# Design review: a minibinder against a ToxN/AbiQ family toxin

The target is a ToxN/AbiQ family toxin of a type III toxin-antitoxin system from Clostridia.

Target sequence: MESKKIYELHYLSESFYIKYNPTEYTEIEHKLQRPYIVLLIEIDNNTFALPLRTNVKHSNCYKFQYSSRPTDSITGIDFSKAVIVNEQEYIGEPAEIDNKEYVELNDRISFIVSKFRTYLKGYYTYVSGKANEYQAKKYQYTTLKYFHKELGI

Starting binder sequence: QEAEEDEVDQYRILRLQALIKYVKGAIQELKNGEPVADYDFSYVRAMRKELRSIIKKAGGGKLSPQYRKLYQQFEKLFDQLEKLYEQQQQ

Predicted complex (target, then binder):
């Protein structure tokens, strides 16, 4: 088994939020204590960061099965709020999360990455004009619209 | 350029004010006998590291007086939070 790390948990830096400010980038999460899964595997030549969110109600996510958080909170990895962090300065301090979520994340990371790749592929279909109305609703509020330059689309 | 620096400075002030509010809330929960999770305290510690790095990089006179005043307030609150959090761990 390769020993190379697949992800790191970080907060995003102040520099990131200054660049991607809440006035221009309304779909990007701007809550202070938002941990991100920073993927160390490049996807389409980009470094993606995926936020952990509580109370995720839509299906464009990976929802944790095991958590010590209150039972009325459902923590998930929200693919629709993905960001690209190609500059080192955008990656902030290491983050900690719930221990049970951390164990599950390490066990499931390859599956989670696979689900994200599927989400991203569906987004390319959407921007190409080939998505039906049902599929188009999946991407209505996606942050990916802010990263077309980086995505080459 | 002066307008861009004012917007960045205002954002930094708002962000630090929000962090101070968060820390006050955590202190209040601990005083009420409610636990503060390890990841919540770790968040505050991470933000303190970032703030110290920003201040060190900016040097003596480059941050606004308002920002410096808020930072001093944050440090006092952090010391209080840390003491209460460590008592929870015992």
């Amino acid at each position: 088994m390769e020993s190379k790390k697949i992800y790191e948990l970080h907060y995003l830096s102040e520099s990131f939020y200054i660049k991607y400010n809440p006035t221009e980038y309304t779909e990007i999460e701007h809550k202070l204590q938002r941990p991100y899964i920073v993927l160390l595997i490049e996807i389409d030549n980009n470094t993606f960061a995926l936020p952990l969110r509580t109370n995720v109600k839509h299906s464009n996510c990976y929802k944790f099965q095991y958590s010590s958080r209150p039972t009325d909170s459902i923590t998930g990895i929200d693919f629709s709020k993905a960001v690209i962090v190609n500059e080192q300065e955008y990656i902030g301090e290491p983050a900690e999360i719930d221990n049970k979520e951390y164990v599950e994340l390490n066990d499931r990371i390859s599956f989670i990455v696979s689900k994200f790749r599927t989400y991203l592929k569906g987004y390319y279909t959407y921007v190409s004009g080939k998505a039906n109305e049902y599929q188009a609703k999946k991407y209505q509020y996606t942050t990916l619209k802010y990263f077309h330059k980086e995505l080459g689309i | 350029q002066e307008a861009e620096e004012d917007e960045v400075d205002q954002y930094r002030i708002l962000r630090l004010q929000a962090l101070i509010k968060y820390v006050k809330g955590a202190i209040q929960e601990l005083k009420n006998g409610e636990p503060v999770a390890d990841y919540d305290f770790s968040y505050v510690r991470a933000m303190r590291k970032e703030l110290r790095s920003i201040i060190k990089k900016a040097g003596g006179g480059k941050l606004s007086p308002q920002y410096r005043k808020l930072y001093q307030q944050f440090e006092k609150l952090f010391d209080q939070l840390e003491k209460l959090y460590e008592q929870q761990q015992q």

All structures and binding outcomes described here are computed predictions, not measurements.

## 1. D38S

Binder Asp38, on helix 2, only grazes target Glu96. Replacing it with serine is predicted to be helpful, and this candidate becomes the baseline. Ser38 makes equally little contact with Glu96, so the contacts do not explain the gain. One possibility is that removing a negative charge eases repulsion from the glutamate.

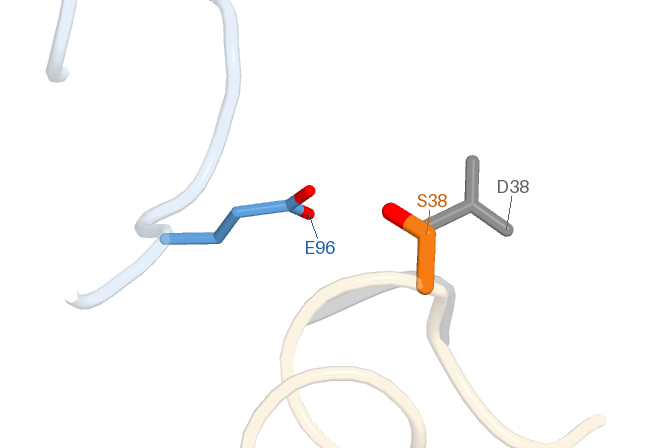
D38S beside target Glu96, with the old side chain in gray, the new one in orange and the target in blue. Here and below, any dashes link polar atoms that lie close in one sampled model; the text follows the consensus of the predictions, so the two can differ.

## 2. R15Y + A58Y

On helix 1, binder Arg15 lies against target Glu14 and forms a salt bridge with it, while Ala58 on helix 2 makes no lasting target contact. Tyrosine at both positions is predicted to be helpful, and both mutations join the baseline.

Tyr15 hydrogen-bonds to the backbone of target Tyr17 and rests against Tyr17 and Leu32. Nearby, binder Tyr11 leaves target Tyr17 and Ile18 and gains hydrogen bonds to Asn21 and Thr23. Since Tyr58 stays off the target, position 15 is the likelier source of the gain, although the two mutations are not separated.

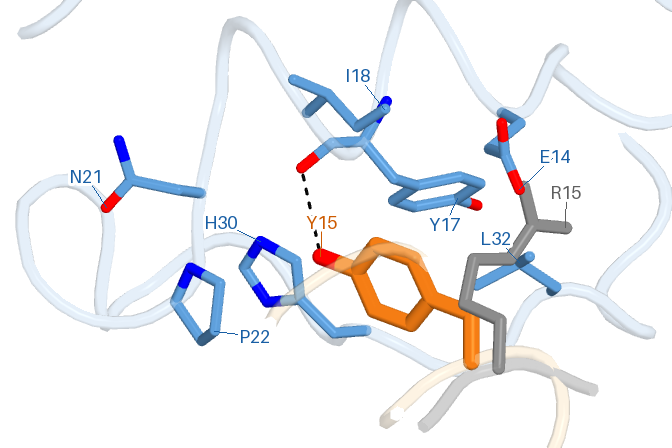
R15Y among target Glu14, Tyr17, Asn21 and Leu32.

## 3. Y43H + Q89N

Binder Tyr43, on helix 2, sits against target Tyr11, Leu32 and Gln33. Gln89, on helix 3, has no steady partner on the target. This pair of mutations is predicted to be very harmful, and the baseline stands.

His43 touches and hydrogen-bonds to target Tyr11 but loses Leu32 and Gln33. A hydrogen bond from binder Ser38 to target Glu96, present in the current baseline, also disappears. The smaller, more polar ring probably covers this patch less well, though Q89N may share the blame.

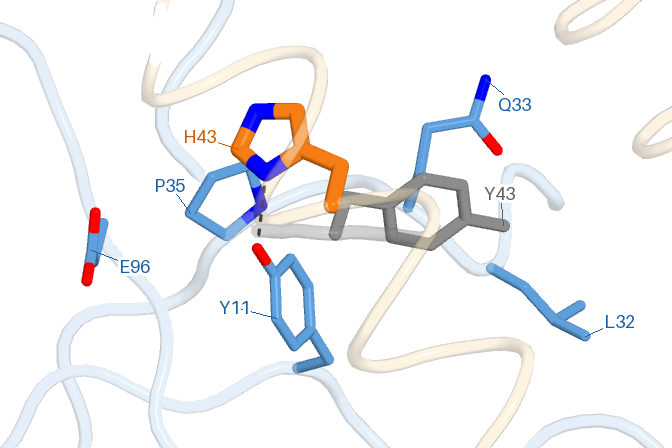
Y43H with target Tyr11, Leu32, Gln33 and Glu96.

## 4. Y43H

Here histidine alone replaces binder Tyr43, the ring that spans target Tyr11, Leu32 and Gln33. The mutation is predicted to be harmful and is not kept.

His43 retains target Tyr11 and Gln33 but again misses Leu32, and binder Ser38 again loses its bond to target Glu96. Histidine therefore has a cost of its own, plausibly from lost nonpolar packing. The larger penalty in candidate 3 suggests that Q89N adds to it, despite making no direct contact.

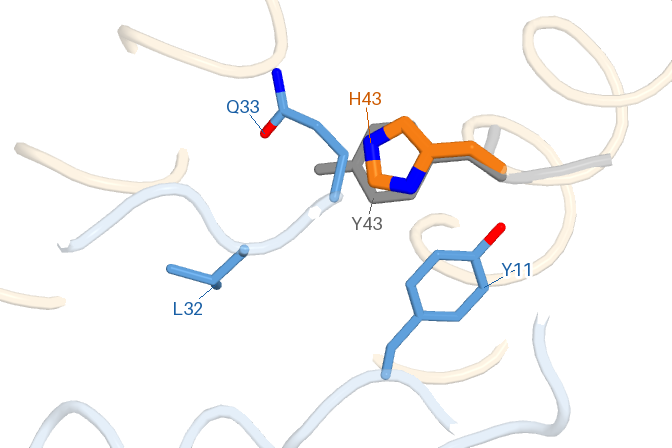
Y43H facing target Tyr11, Leu32 and Gln33.

## 5. Y11D + Y15R

Two tyrosines on binder helix 1 change together. Tyr11 hydrogen-bonds to target Asn21 and Thr23 and leans on Pro22, while Tyr15 engages target Tyr17 and Leu32. The combination is predicted to be severely harmful, leaving the baseline unchanged.

The binder can no longer be placed reliably, so there are no new contacts to read. Arg15 was compatible with a defined interface in the starting design, which casts suspicion on Y11D or on the loss of both rings at once.

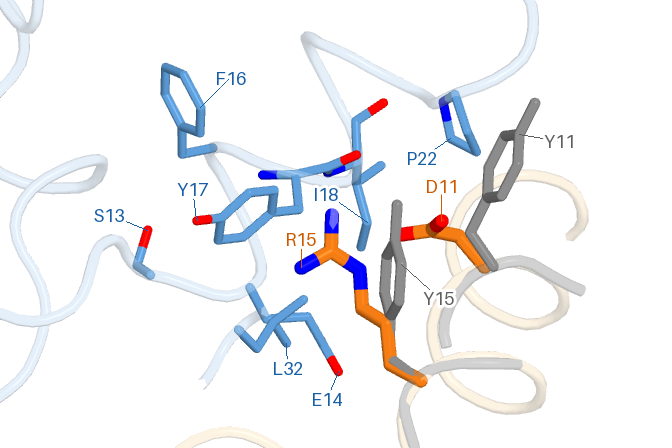
Y11D + Y15R overlaid on the baseline pose, near target Glu14, Tyr17, Pro22 and Leu32.

## 6. R12K + Y67Q

Binder Arg12, on helix 1, packs against target Glu14 and forms a salt bridge with it. Tyr67, on helix 3, just brushes the same glutamate. Together, these mutations are predicted to be very harmful, and neither is retained.

No dependable binding arrangement emerges. Lysine preserves the charge, so arginine's reach and broad hydrogen-bonding group may matter. It is also possible that Tyr67 supports the binder's own fold.

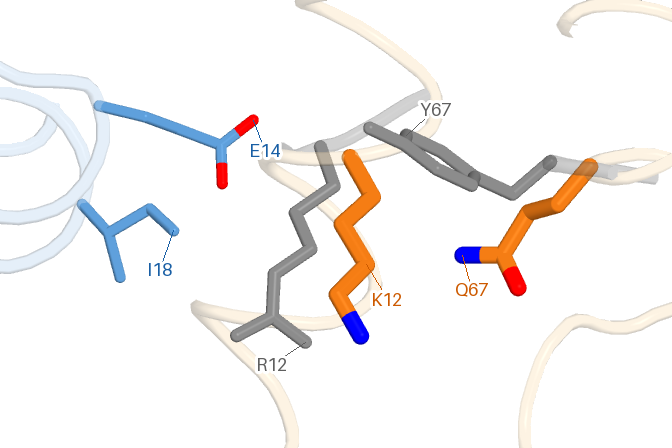
R12K + Y67Q superimposed on the baseline pose, with target Glu14 and Ile18.

## 7. V8M + Y43H

Binder Val8, on helix 1, contacts target Ile18, and binder Tyr43 covers target Tyr11, Leu32 and Gln33. Changing them to methionine and histidine is predicted to be strongly harmful, so the candidate is dropped.

Its position on the target is too uncertain to assign contacts. Because Y43H alone costs less, methionine probably adds a penalty, perhaps by being too long for the space beside Ile18. V8M is not tested alone.

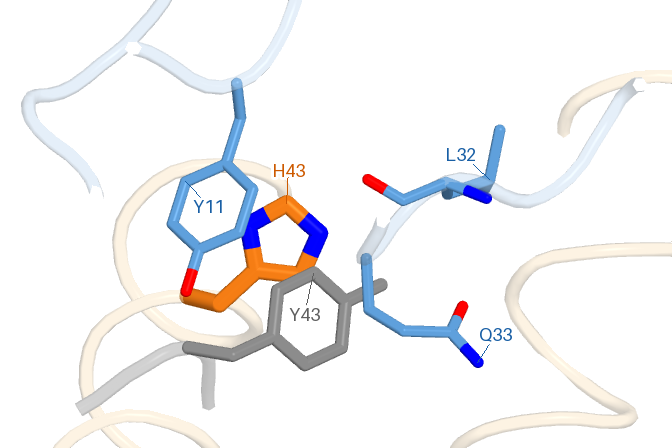
Y43H next to target Tyr11, Leu32 and Gln33.

## 8. Y15R + Q89N

This candidate restores arginine in place of binder Tyr15, which contacts target Tyr17 and Leu32, and shortens binder Gln89, outside the interface. The pair is predicted to be very harmful, and the baseline holds.

Arg15 touches target Glu14 and Tyr17, but lacks the backbone hydrogen bond and the Leu32 contact. Binder Tyr11 gives up target Asn21 and Thr23 and returns to Tyr17 and Ile18. This reversal of candidate 2 suggests that Tyr15 helps position its neighbor, though Q89N may account for part of the loss.

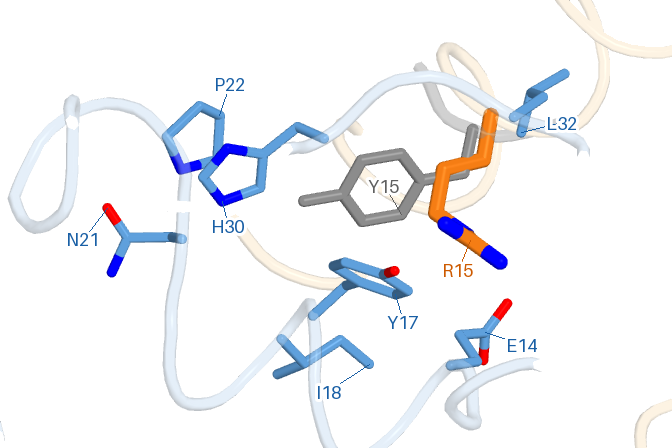
Y15R surrounded by target Glu14, Tyr17, Ile18 and Leu32.

## 9. Y15L + K49S

Leucine replaces binder Tyr15, the partner of target Tyr17 and Leu32. On helix 2, serine replaces Lys49, which forms a salt bridge with target Glu93. The candidate is predicted to be highly harmful and is set aside.

Leu15 keeps only Leu32, and Ser49 scarcely reaches Glu93. Binder Tyr11 again falls back onto target Tyr17 and Ile18, while binder Glu50 picks up target Ser13. Hydrophobicity alone seems unable to reproduce the role of Tyr15, but the missing salt bridge could also drive the result.

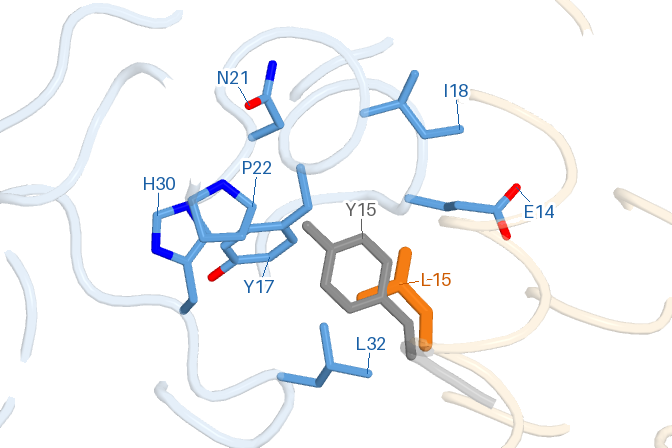
Y15L with target Tyr17, Ile18, Asn21 and Leu32.

## 10. S38N + E50S

Both mutations alter hydrogen bonds from binder helix 2: Ser38 bonds to target Glu96, and Glu50 to the backbone of target Glu14. Their joint effect is predicted to be very harmful, so neither carries forward.

The model settles on no trustworthy placement. Serine is probably too short to reach the backbone as Glu50 does, and asparagine may fit poorly beside Glu96, but the two effects cannot be told apart.

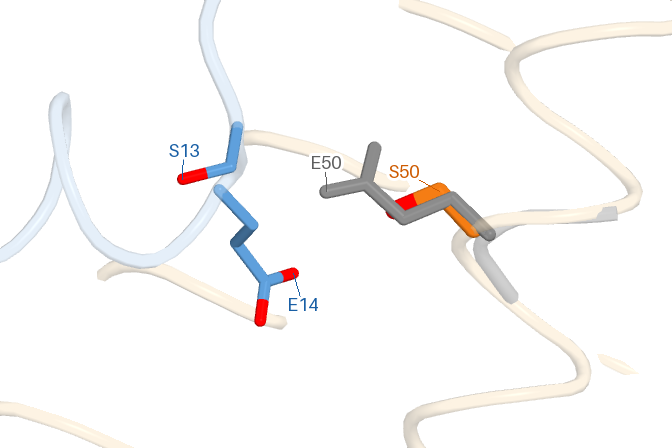
E50S laid onto the baseline pose, beside target Ser13 and Glu14.

## 11. Y15E

Binder Tyr15, which bonds to the backbone of target Tyr17 and packs against Tyr17 and Leu32, becomes glutamate. This single mutation is predicted to be severely harmful, and tyrosine stays.

No reliable complex is obtained, but here the loss belongs to position 15 alone. Glutamate removes the aromatic surface and brings a negative charge near target Glu14, so lost packing and repulsion are both likely causes.

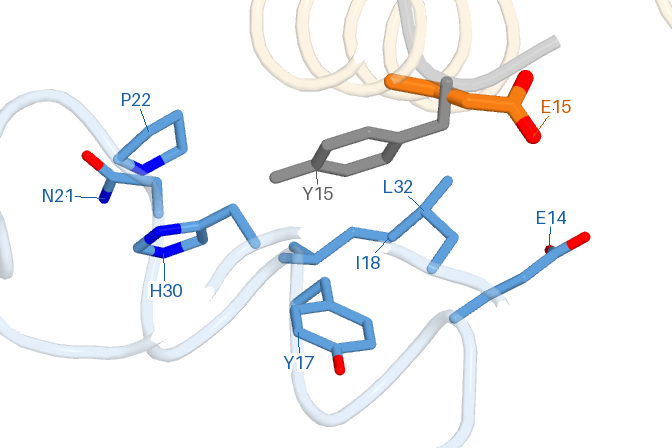
Y15E near target Glu14, Tyr17 and Leu32.

## 12. Y43N + K49H

On binder helix 2, Tyr43 meets target Tyr11, Leu32 and Gln33, and Lys49 pairs with target Glu93. Substituting asparagine and histidine is predicted to be very harmful, and the baseline remains.

Asn43 contacts only target Tyr11, with which it forms a hydrogen bond. His49 touches Glu93 without a salt bridge, and binder Ser38 loses its bond to target Glu96. New contacts from binder Tyr15 to target His30, and from binder Met47 to target Leu32 and Gln33, apparently do not make up for the lost ring and charge.

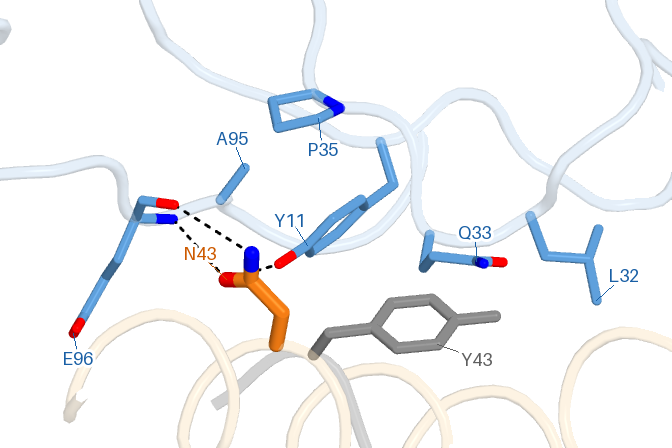
Y43N among target Tyr11, Leu32, Gln33 and Glu96.

## 13. Y22R + I54Y

Binder Tyr22, on helix 1, rests on target Gln33, and binder Ile54, on helix 2, rests on target Glu14. Mutating both is predicted to be strongly harmful, and the candidate goes no further.

The binder shifts on the target, leaving Arg22 in faint contact with Gln33 and Tyr54 without a consistent partner. Tyrosine may be too bulky at position 54, or arginine a poor substitute for the ring at 22.

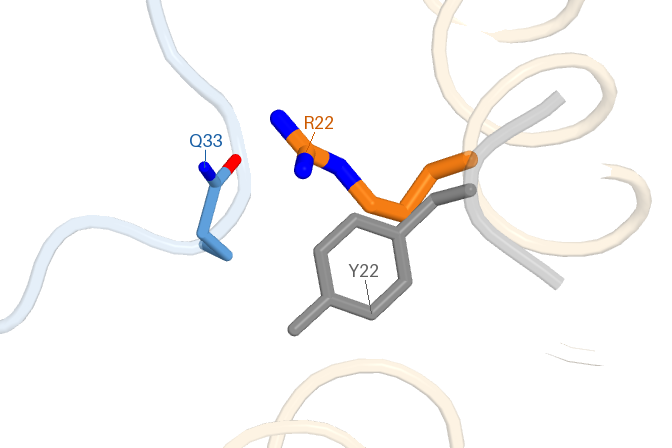
Y22R alongside target Gln33.

## 14. Y43F + L63F

Y43F removes only the hydroxyl from the binder ring that contacts target Tyr11, Leu32 and Gln33. Leu63 lies in a binder loop with no sustained target contact. The pair is predicted to be helpful and becomes the new baseline.

Phe43 keeps the same partners, and Phe63 remains off the interface. The hydroxyl thus appears dispensable. The contacts do not explain the gain, which could come from a less polar ring at 43 or from an effect of Phe63 on the fold.

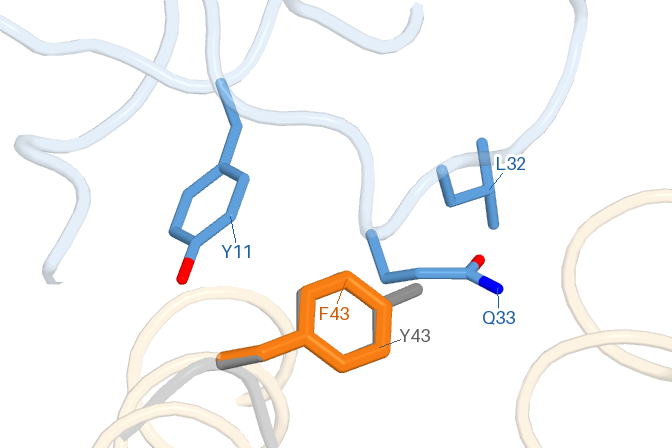
Y43F against target Tyr11, Leu32 and Gln33.

## 15. E7G + F43L

Binder Glu7, on helix 1, has no regular target contact, while binder Phe43 spans target Tyr11, Leu32 and Gln33. Glycine and leucine at these positions are predicted to be harmful and are not adopted.

Leu43 reaches only target Tyr11. Binder Tyr11 moves from target Asn21 and Pro22 to Tyr17 and Ile18, and binder Tyr15 gains target Gln33. Leucine probably covers too little of the patch, and glycine may also loosen helix 1.

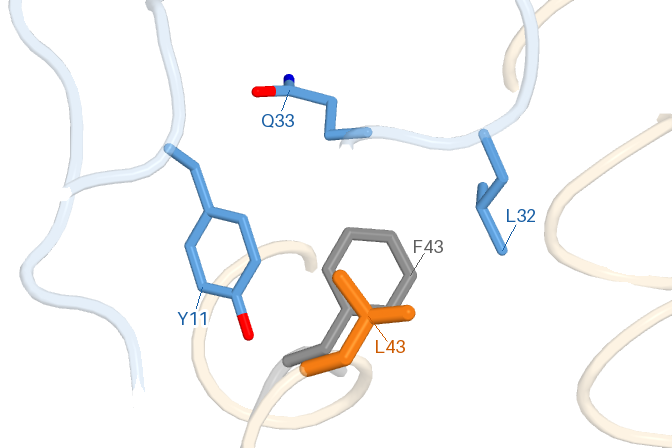
F43L with target Tyr11, Leu32 and Gln33.

## The resulting design

Candidate 14 is the best overall, carrying R15Y + D38S + Y43F + A58Y + L63F. It is predicted to be far better than the starting design, and its interface is modelled with confidence.

Final binder sequence: QEAEEDEVDQYRILYLQALIKYVKGAIQELKNGEPVASYDFSFVRAMRKELRSIIKKYGGGKFSPQYRKLYQQFEKLFDQLEKLYEQQQQ

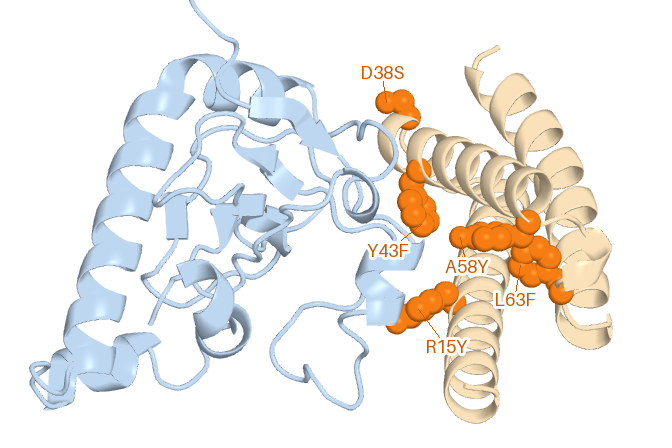
The whole final complex, with the target in pale blue, the binder in pale orange and side chains that differ from the start as orange spheres.

## What this target wants from a binder

On binder helix 1, the predictions favor tyrosine at 15, where it combines packing against target Tyr17 and Leu32 with a backbone hydrogen bond. It also appears to steer binder Tyr11 toward target Asn21 and Thr23. On helix 2, they favor phenylalanine or tyrosine at 43, broad enough to span target Tyr11, Leu32 and Gln33, and a small neutral serine over aspartate at 38, beside target Glu96.

The favored design also pairs binder Arg12 and Lys49 with target Glu14 and Glu93, respectively, and keeps the backbone hydrogen bond made by binder Glu50. Binder Val8, Tyr22 and Ile54 add packing. These residues, like binder Tyr11, change only in double mutants, so their individual importance is less certain. Binder Tyr39 lies across target Arg69 and Glu96 to Asp98 but is untested.

The predictions argue most directly against glutamate at binder position 15 and histidine at 43. Paired mutations also caution against arginine or leucine at 15, asparagine or leucine at 43, and giving up either salt bridge. Even a mutation away from the interface, such as Q89N, should not be assumed harmless.